# Side-chain requirements of a nanobody interface with an Mlp-like protein

The starting design is a 126-residue nanobody (VHH) that sits across several loops and adjoining helices of an Mlp-like protein from Mesangiospermae. All structures and binding outcomes described here are computed predictions, with no experimental measurement behind them.

Target sequence: MGRLEVEVETKSSADKIWEAIKETPTLFPKIFPDRYKSVEVLEGDGKNVGSVLLMNFVESTPGVTFSKDRIDEADEATKSLAYTVIEGEILAVYTTFKAKLQVVPKGDGSLVKWSLEYEKANEEVPEPNFIKDFATQTFKGLDAHFQN

Starting nanobody: EVQLVESGGGLVQPGGSLRLSCAASGFTFNKFLEIHWVRRAPGKGEELVARIFLYTGYTYYADSVKGRFTISADISKNTAYLQMNSLRVEDTAVYYCARVDLSEVTYTPGNWYAHWGQGTLVTVSS

Backbone model:
């Protein structure tokens, strides 16, 4: 069982960042057209526990073409969300892939705390450091969206 | 020095076939690489033609080449291949191979490819 953590400071308020994260299906393909062809809600409302999102990645994205992410926890008061990848090519390499985030006010901006718990399919599998960069760039991109 | 060397390009008539090779120099293939074939036609940007993830064998093909091109790799020979069948004039381009190491990639568009080959020219004409 492995674990990665990142923290990303944003100039945008915690409310803005949190609302953007909750609007993933409509907002992410617009903000990140070089990553997502689409994000579809397959089950639920896309925001609450039990929702399943289908992430369709642009064709050049290394390692993946899609993932299905199930929301496991969602707490408005703490601005926290947990989700699990339940289908996708990444599961051939990391057989467990569970993420959590929380958006915390920090001064006039916010701090996004993001973590991944994972299991490697075997000992030859490298640490998923590319996923840290993916997450960091996501939250930096959300922040940049509001600052322009 | 890490290098990729493309070969196998040339002049061919429509309907013909070519097999491109992409050989590693200065490194060995491992299971956690992807190999991408990208082409650039005159006056056009780069187009991803095909990719293969060596760990799973999973492949992707652009719609424009699906059913005609086949990507493969031989890890023991440190070489990837692009078999191109039923070639068309619009396949005329310089073809590049690129490696993507999933342990080293950053998810910034345009920065996925750490190393490119020099390219091999494919010309399809009567």
């Amino acid at each position: 069982m492995g674990r990665l953590e990142v923290e990303v400071e944003t100039k945008s308020s915690a409310d803005k960042i949190w609302e953007a994260i909750k609007e993933t299906p409509t907002l992410f393909p617009k903000i990140f057209p070089d990553r997502y062809k689409s994000v579809e809600v397959l089950e639920g409302d896309g925001k609450n526990v039990g929702s399943v999102l289908l992430m369709n990645f642009v064709e050049s994205t290394p390692g993946v073409t899609f993932s299905k992410d199930r929301i496991d926890e969602a707490d408005e008061a703490t601005k926290s969300l947990a989700y699990t990848v339940i289908e996708g090519e990444i599961l051939a390499v990391y057989t467990t892939f569970k993420a959590k985030l929380q958006v915390v006010p920090k001064g006039d901006g916010s701090l996004v705390k993001w973590s991944l718990e994972y299991e490697k399919a075997n000992e030859e599998v490298p640490e998923p450091n590319f996923i840290k960069d993916f997450a960091t760039q996501t939250f930096k991109g959300l922040d940049a969206h509001f600052q322009n | 020095e890490v290098q990729l060397v493309e070969s196998g390009g040339g002049l061919v008539q429509p309907g013909g076939s070519l097999r491109l090779s992409c050989a590693a120099s200065g490194f060995t293939f491992n299971k956690f690489l992807e190999i991408h074939w990208v082409r650039r036609a005159p006056g056009k940007g780069e187009e991803l033609v095909a990719r293969i993830f060596l760990y799973t064998g999973y492949t992707y093909y652009a719609d424009s080449v699906k059913g005609r091109f086949t990507i493969s790799a031989d890890i023991s020979k440190n070489t990837a291949y692009l078999q191109m069948n039923s070639l068309r004039v619009e396949d005329t381009a310089v073809y590049y191979c690129a490696r993507v190491d999933l342990s080293e990639v950053t998810y910034t568009p345009g920065n996925w490819y750490a190393h490119w080959g020099q390219g091999t020219l494919v010309t399809v004409s009567s």

Residues are numbered sequentially along each chain, without an antibody numbering scheme. The target loop from E59 to T65 is surrounded by binder residues E34, L48, R51, Y58, Y60, V100, L102 and W112. In CDR1, K31 and F32 meet a second target loop at E124 to P126. F53 and Y55 of CDR2 rest on target V93, while V105 and Y107 of CDR3 reach the helix bearing target F130 and F134. Each mutant is compared with the parent, meaning the best design up to that point.

## The P62 loop and its neighbours

With L102F in CDR3, predicted affinity increases. The leucine lies against target P62 and G63, whereas the phenylalanine keeps only G63. The larger ring may fill the space beside the loop better, although the contacts alone do not explain the gain. This mutant becomes the parent.

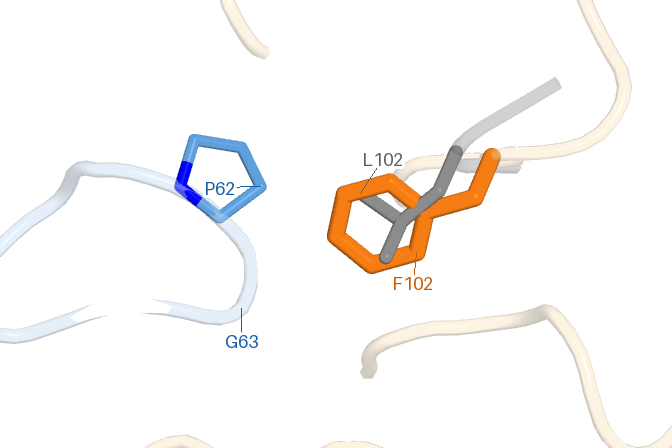
L102F beside target P62 and G63, with the old side chain in gray, the new one in orange and target residues in blue. Throughout, dashed lines are the polar contacts of just the one model drawn; the description keeps to bonds found in a majority of the models.

E34S in CDR1 lowers predicted affinity sharply. The parent's glutamate leans on target P62 and hydrogen bonds to the backbone of G63, and the mutant cannot be placed reliably on the target. Serine is probably too short to reach the same backbone group.

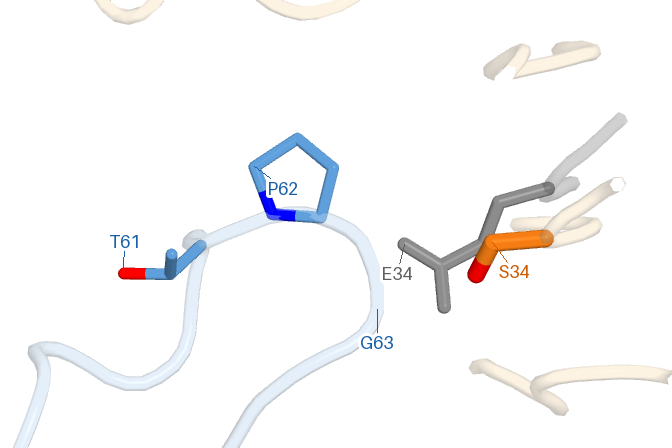
E34S near target T61, P62 and G63.

The combination F102L+Y107F+W112Y is disfavored by the calculation. L102 touches target P62 instead of G63, and Y112 trades T61 for S60. F107 exchanges target P62 for F134, keeping F130 and its backbone hydrogen bond to D133. Reversing the earlier gain at position 102 may contribute, but the substitutions cannot be judged separately.

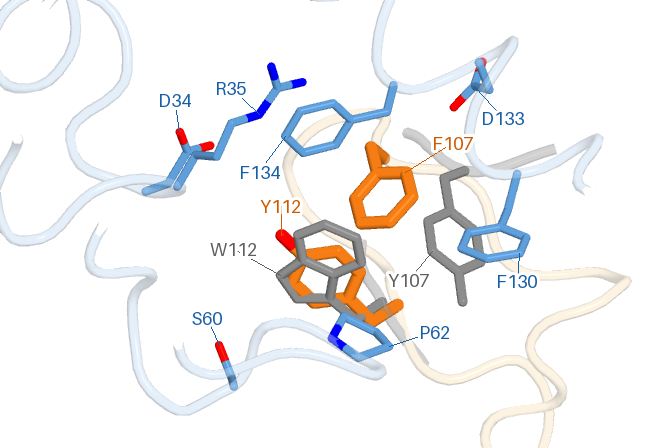
Y107F+W112Y among target residues including S60, P62, F130, D133 and F134.

F32M leaves predicted affinity about the same, and the parent is kept. Phenylalanine spans target E124, V125 and P126, while methionine reaches only P126. Binder Y107 also loses its bond to target D133, but new contacts from binder Y55 to E124 and from W112 to S60 may compensate.

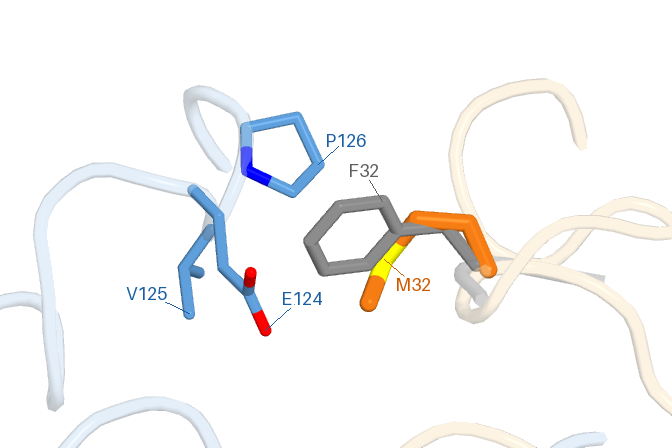
F32M against target E124, V125 and P126.

## CDR3, the F130 helix and nearby CDR2 positions

Predicted affinity is lower for Y107I. Tyrosine bridges target P62 and F130 and bonds through its backbone to D133, whereas isoleucine only grazes D133. A shorter, β-branched side chain seems poorly suited to spanning the gap between loop and helix.

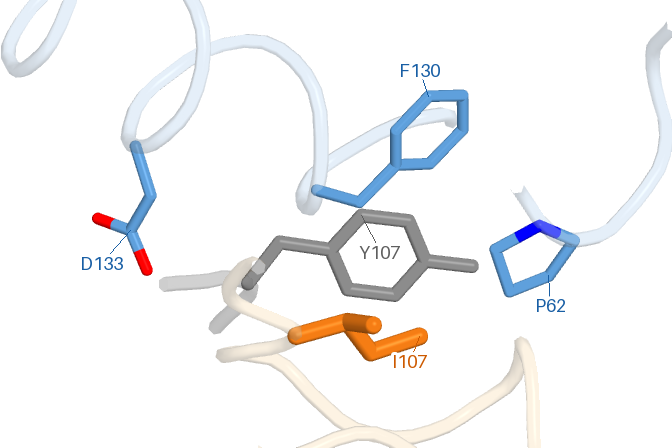
Y107I with target P62, F130 and D133.

P109G makes no appreciable difference to predicted affinity and is not carried forward. The proline has no persistent target contact in this parent, and glycine merely brushes target D34, while binder W112 picks up S60. The rigidity of proline appears dispensable here.

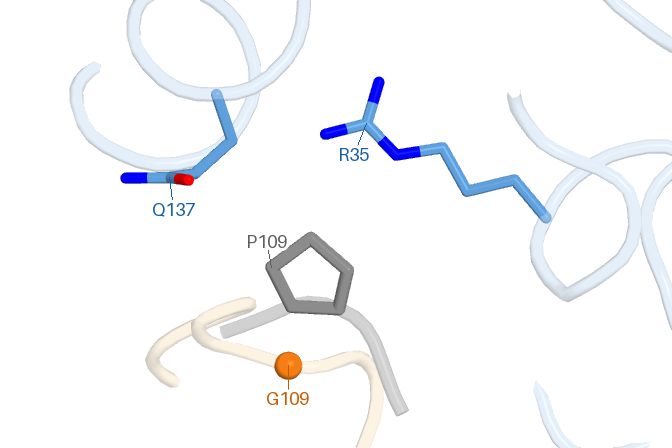
P109G in the vicinity of target R35 and Q137.

For F53H+F102Y+V105L, predicted affinity decreases steeply. In the parent, F53 lightly touches target G63 and V93, F102 rests on G63, and V105 just reaches F130. The mutant has no dependable binding arrangement. More polar rings at positions 53 and 102 may be costly in these largely nonpolar surroundings, but no single cause is isolated.

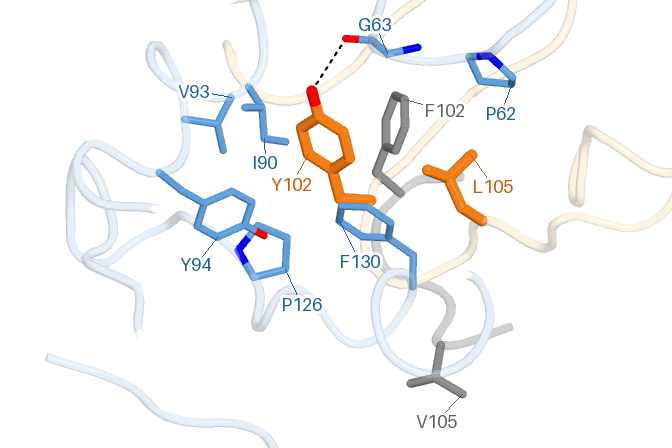
F102Y+V105L among target residues including P62, G63, V93, Y94 and F130.

V100M+Y107N+W112H is strongly disfavored by the calculation. M100 still meets target P62, but N107 leaves P62, F130 and D133 for R35, and H112 gives up T61 and P62 for a glancing contact with S60. Binder L48 loses target S60, while F102 gains V93. Replacing two large aromatics with smaller polar residues plausibly uncovers the loop, though methionine may share the blame.

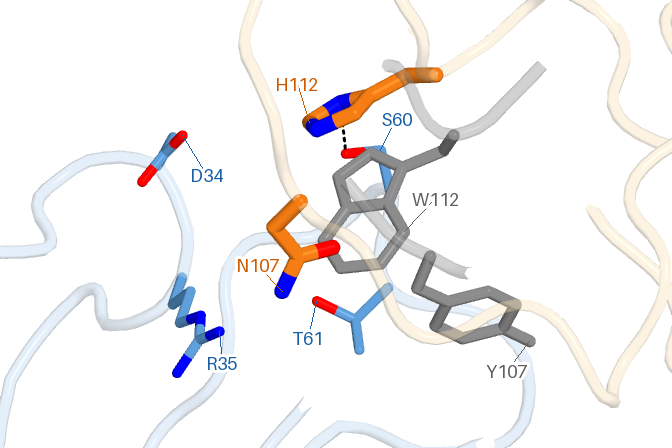
Y107N+W112H near target D34, R35, S60 and T61, with the old binder laid onto the new pose.

Y55L+F102Y+W112Q gives a much lower predicted affinity. The parent's Y55 lies on target V93 and V125 and hydrogen bonds to N122, while F102 and W112 cover T61 to G63. The mutant's placement is too uncertain for contacts to be assigned. Leucine cannot form a side-chain hydrogen bond, tyrosine adds a hydroxyl and glutamine offers less nonpolar surface, any of which could matter.

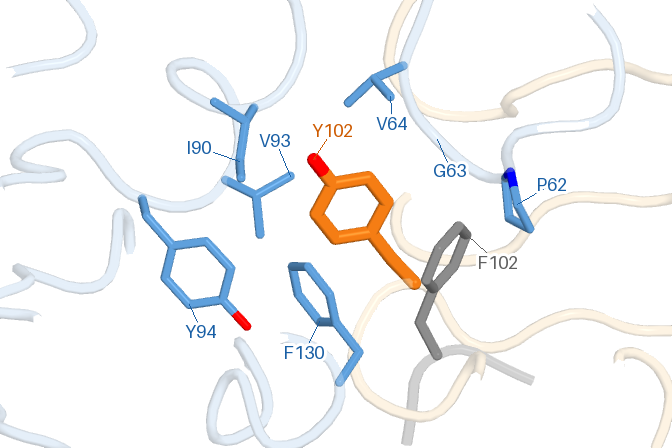
F102Y surrounded by target residues including P62, G63, V93, Y94 and F130.

Predicted affinity is essentially unchanged by V105A, so the parent stays. Valine only skims target F130, and alanine makes similarly faint contact with P62 and F130, while binder W112 gains S60. The valine apparently contributes little that truncation could remove.

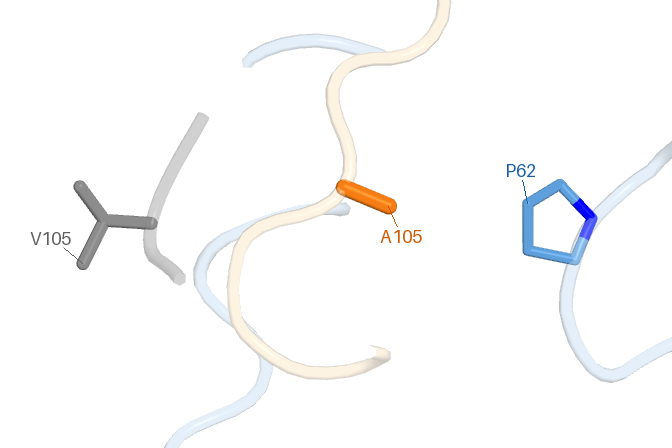
V105A beside target P62, with the old binder superimposed on the new pose.

For V105L+Y107M+W112Y, predicted affinity is higher. L105 sits against both target P62 and F130, where valine hardly reaches F130. M107 gives up target P62, lies along F130 and F134, and bonds through its backbone to R35 instead of D133. Y112 keeps P62 but loses T61. Leucine may take over the bridge between loop and helix, leaving flexible methionine to fit the helix's aromatic rings. The gain belongs to the set, and all three substitutions enter the parent.

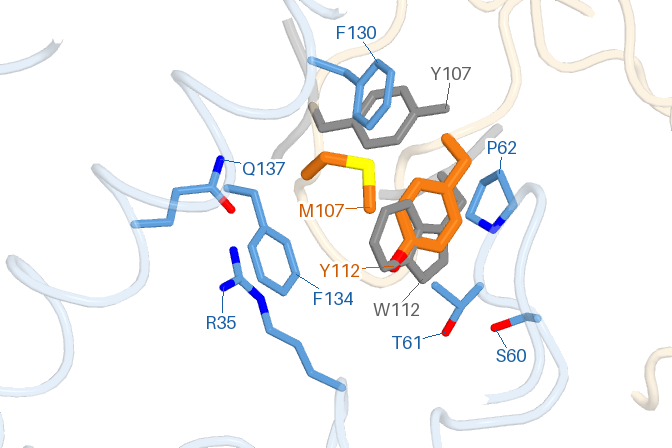
Y107M+W112Y with target residues including R35, T61, P62, F130 and F134.

## CDR1 and the E124 loop

L33D is favored by the calculation and is carried forward. Neither leucine nor aspartate makes a lasting contact with the target, so the effect is presumably indirect, perhaps through the shape of CDR1. Binder F102 leaves target P62 and gains Y94 and P126, and S103 also gains P126. Meanwhile, binder Y55 withdraws from target V93 and V125.

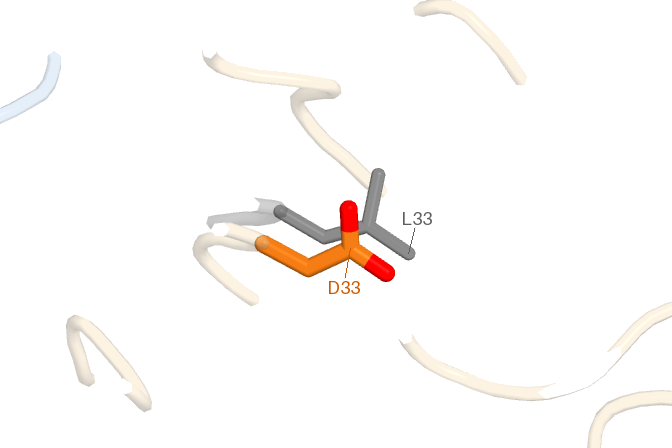
L33D, with no target residue close enough to be drawn.

Predicted affinity decreases greatly with F32N+Y58H+F102Y. N32 hydrogen bonds to the backbone of target E124 and keeps P126, but loses the ring's packing against E124 and V125. H58 scarcely reaches target E89, where tyrosine covers E89 and A92. Y102 retains target F130 but leaves V93, Y94 and P126 for P62 and a bond to the G63 backbone. The new hydrogen bonds appear not to repay the lost nonpolar contact.

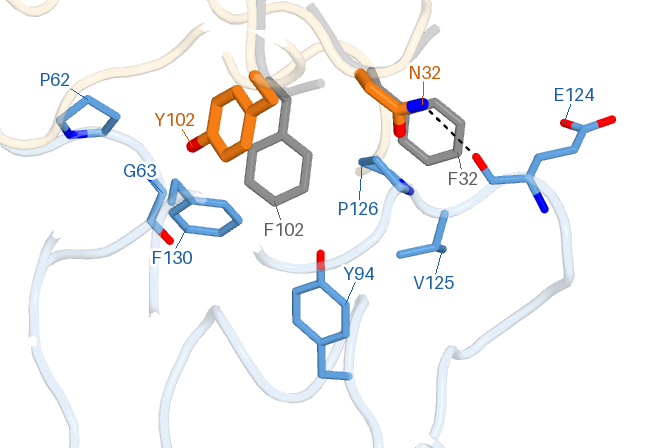
F32N+F102Y with target residues including P62, G63, E124, P126 and F130.

F32Y lowers predicted affinity. Tyrosine preserves the ring's contacts with target E124, V125 and P126 and adds hydrogen bonds to N122 and the V125 backbone, so the contacts offer no obvious reason. One possibility is that stripping water from the hydroxyl costs more than these bonds return.

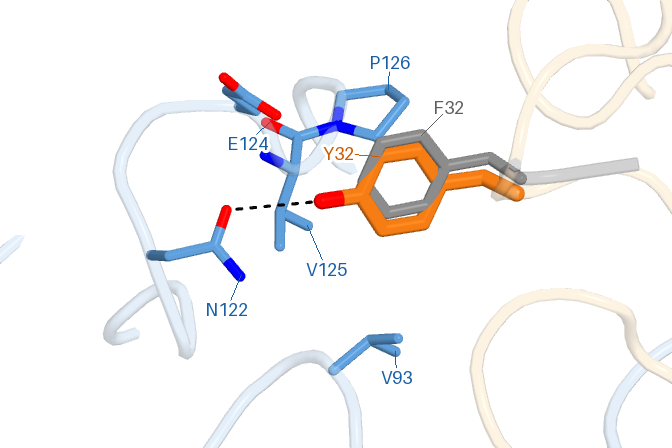
F32Y next to target V93, N122, E124, V125 and P126.

## The P62 loop and the surface between V93 and F130

R51F in CDR2 is heavily disfavored by the calculation. Arginine hydrogen bonds to the backbone of target E59, T61 and V64, and the mutant yields no trustworthy complex. A guanidinium group can engage several carbonyls at once, probably fixing the loop in a way that a phenyl ring cannot.

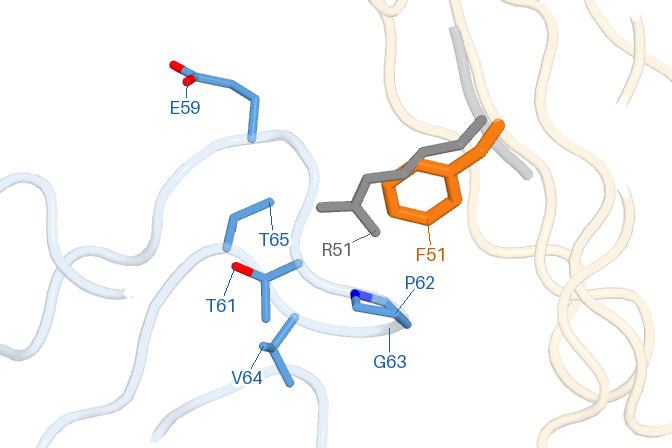
R51F beside target E59, T61, P62, G63, V64 and T65.

With V100L, predicted affinity is far lower. Both side chains touch target P62, but binder E34 loses its own contact with that proline, and binder T108 loses a hydrogen bond to target Q137. The longer side chain may crowd a closely fitted site and displace its neighbours.

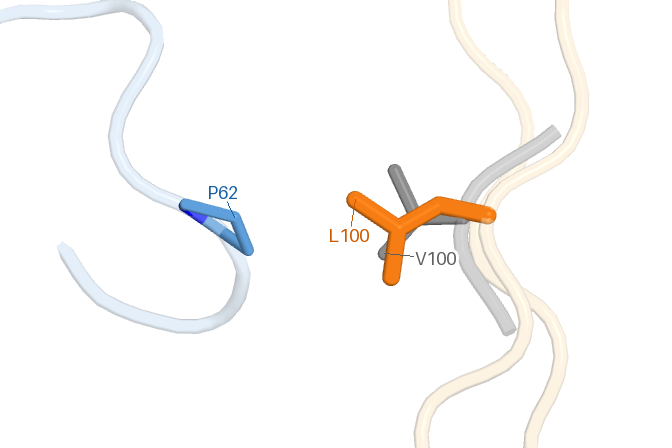
V100L against target P62.

K31L+F102L+M107Y decreases predicted affinity. L31 forfeits the lysine's salt bridge to target E124, and L102 moves from V93, Y94, P126 and F130 to P62 and G63. Y107 keeps the methionine's contacts and adds target T61, P62 and D133, while binder L105 loses F130. The missing charge pair and competition between positions 105 and 107 are both plausible causes, neither tested alone.

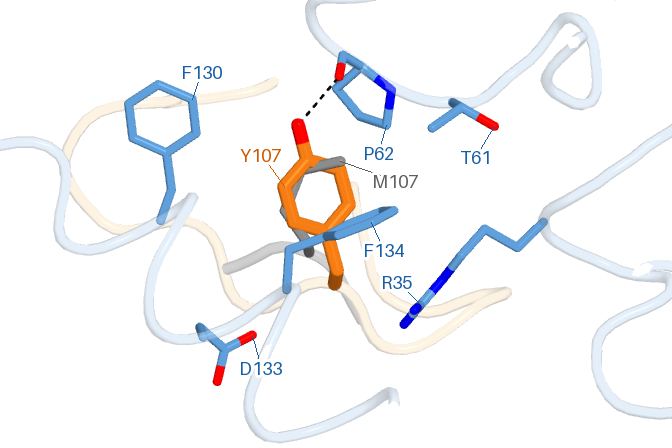
M107Y among target R35, T61, P62, F130, D133 and F134.

F102L alone leaves predicted affinity about level, and the parent is retained. Leucine keeps target P126 and F130 but loses V93 and Y94. Binder Y55 regains V93 and the backbone of M107 bonds to target D133, perhaps offsetting the loss. The earlier advantage of phenylalanine thus seems to depend on the surrounding residues.

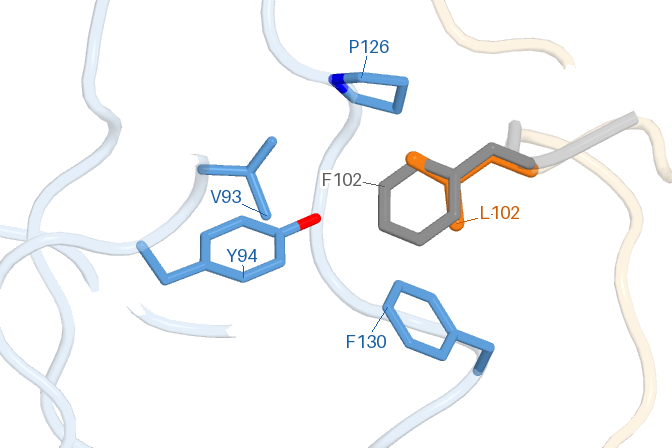
F102L facing target V93, Y94, P126 and F130.

## The interface as a whole

The best design is L33D+L102F+V105L+Y107M+W112Y. Its predicted affinity is far higher than that of the starting nanobody, and its interface is modelled with confidence.

Final nanobody: EVQLVESGGGLVQPGGSLRLSCAASGFTFNKFDEIHWVRRAPGKGEELVARIFLYTGYTYYADSVKGRFTISADISKNTAYLQMNSLRVEDTAVYYCARVDFSELTMTPGNYYAHWGQGTLVTVSS

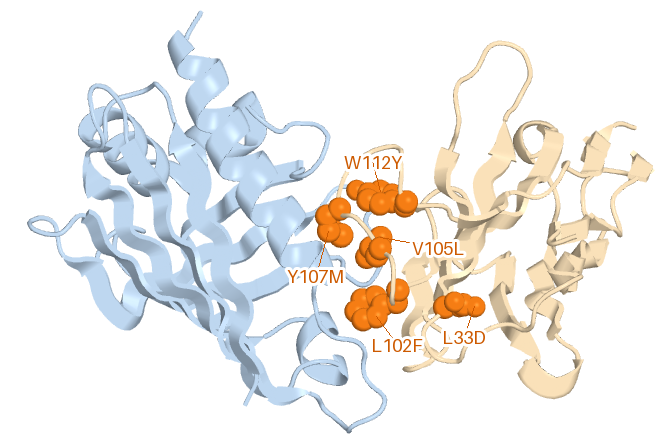
The final complex, with the target in pale blue, the binder in pale orange and side chains that differ from the start as orange spheres.

The predictions favor a binder that holds the backbone of the target's P62 loop with long polar side chains, E34 and R51, and fits a compact valine at position 100 against the proline. The single substitutions tried at these positions all carry large predicted penalties.

Around this centre, the calculation prefers mostly nonpolar contact. Binder F32 suits the target's E124 to P126 stretch, with methionine tolerated, and neighbouring K31 supplies a salt bridge whose separate worth is untested. Phenylalanine or leucine serves at position 102 in the final setting. L105, M107 and Y112 are favored together over target P62, F130 and F134, and aspartate is favored at position 33 despite making no steady contact. Position 109 accepts glycine in the parent where it is tried.

The predictions argue against shortening E34, exchanging R51 for an aromatic, enlarging V100 or placing isoleucine at 107. They also counsel caution with added hydroxyls: tyrosine is disfavored at 32, and every combination containing Y102 fares much worse, although that substitution is never tested alone. On this target, additional hydrogen bonds do not by themselves mean higher predicted affinity.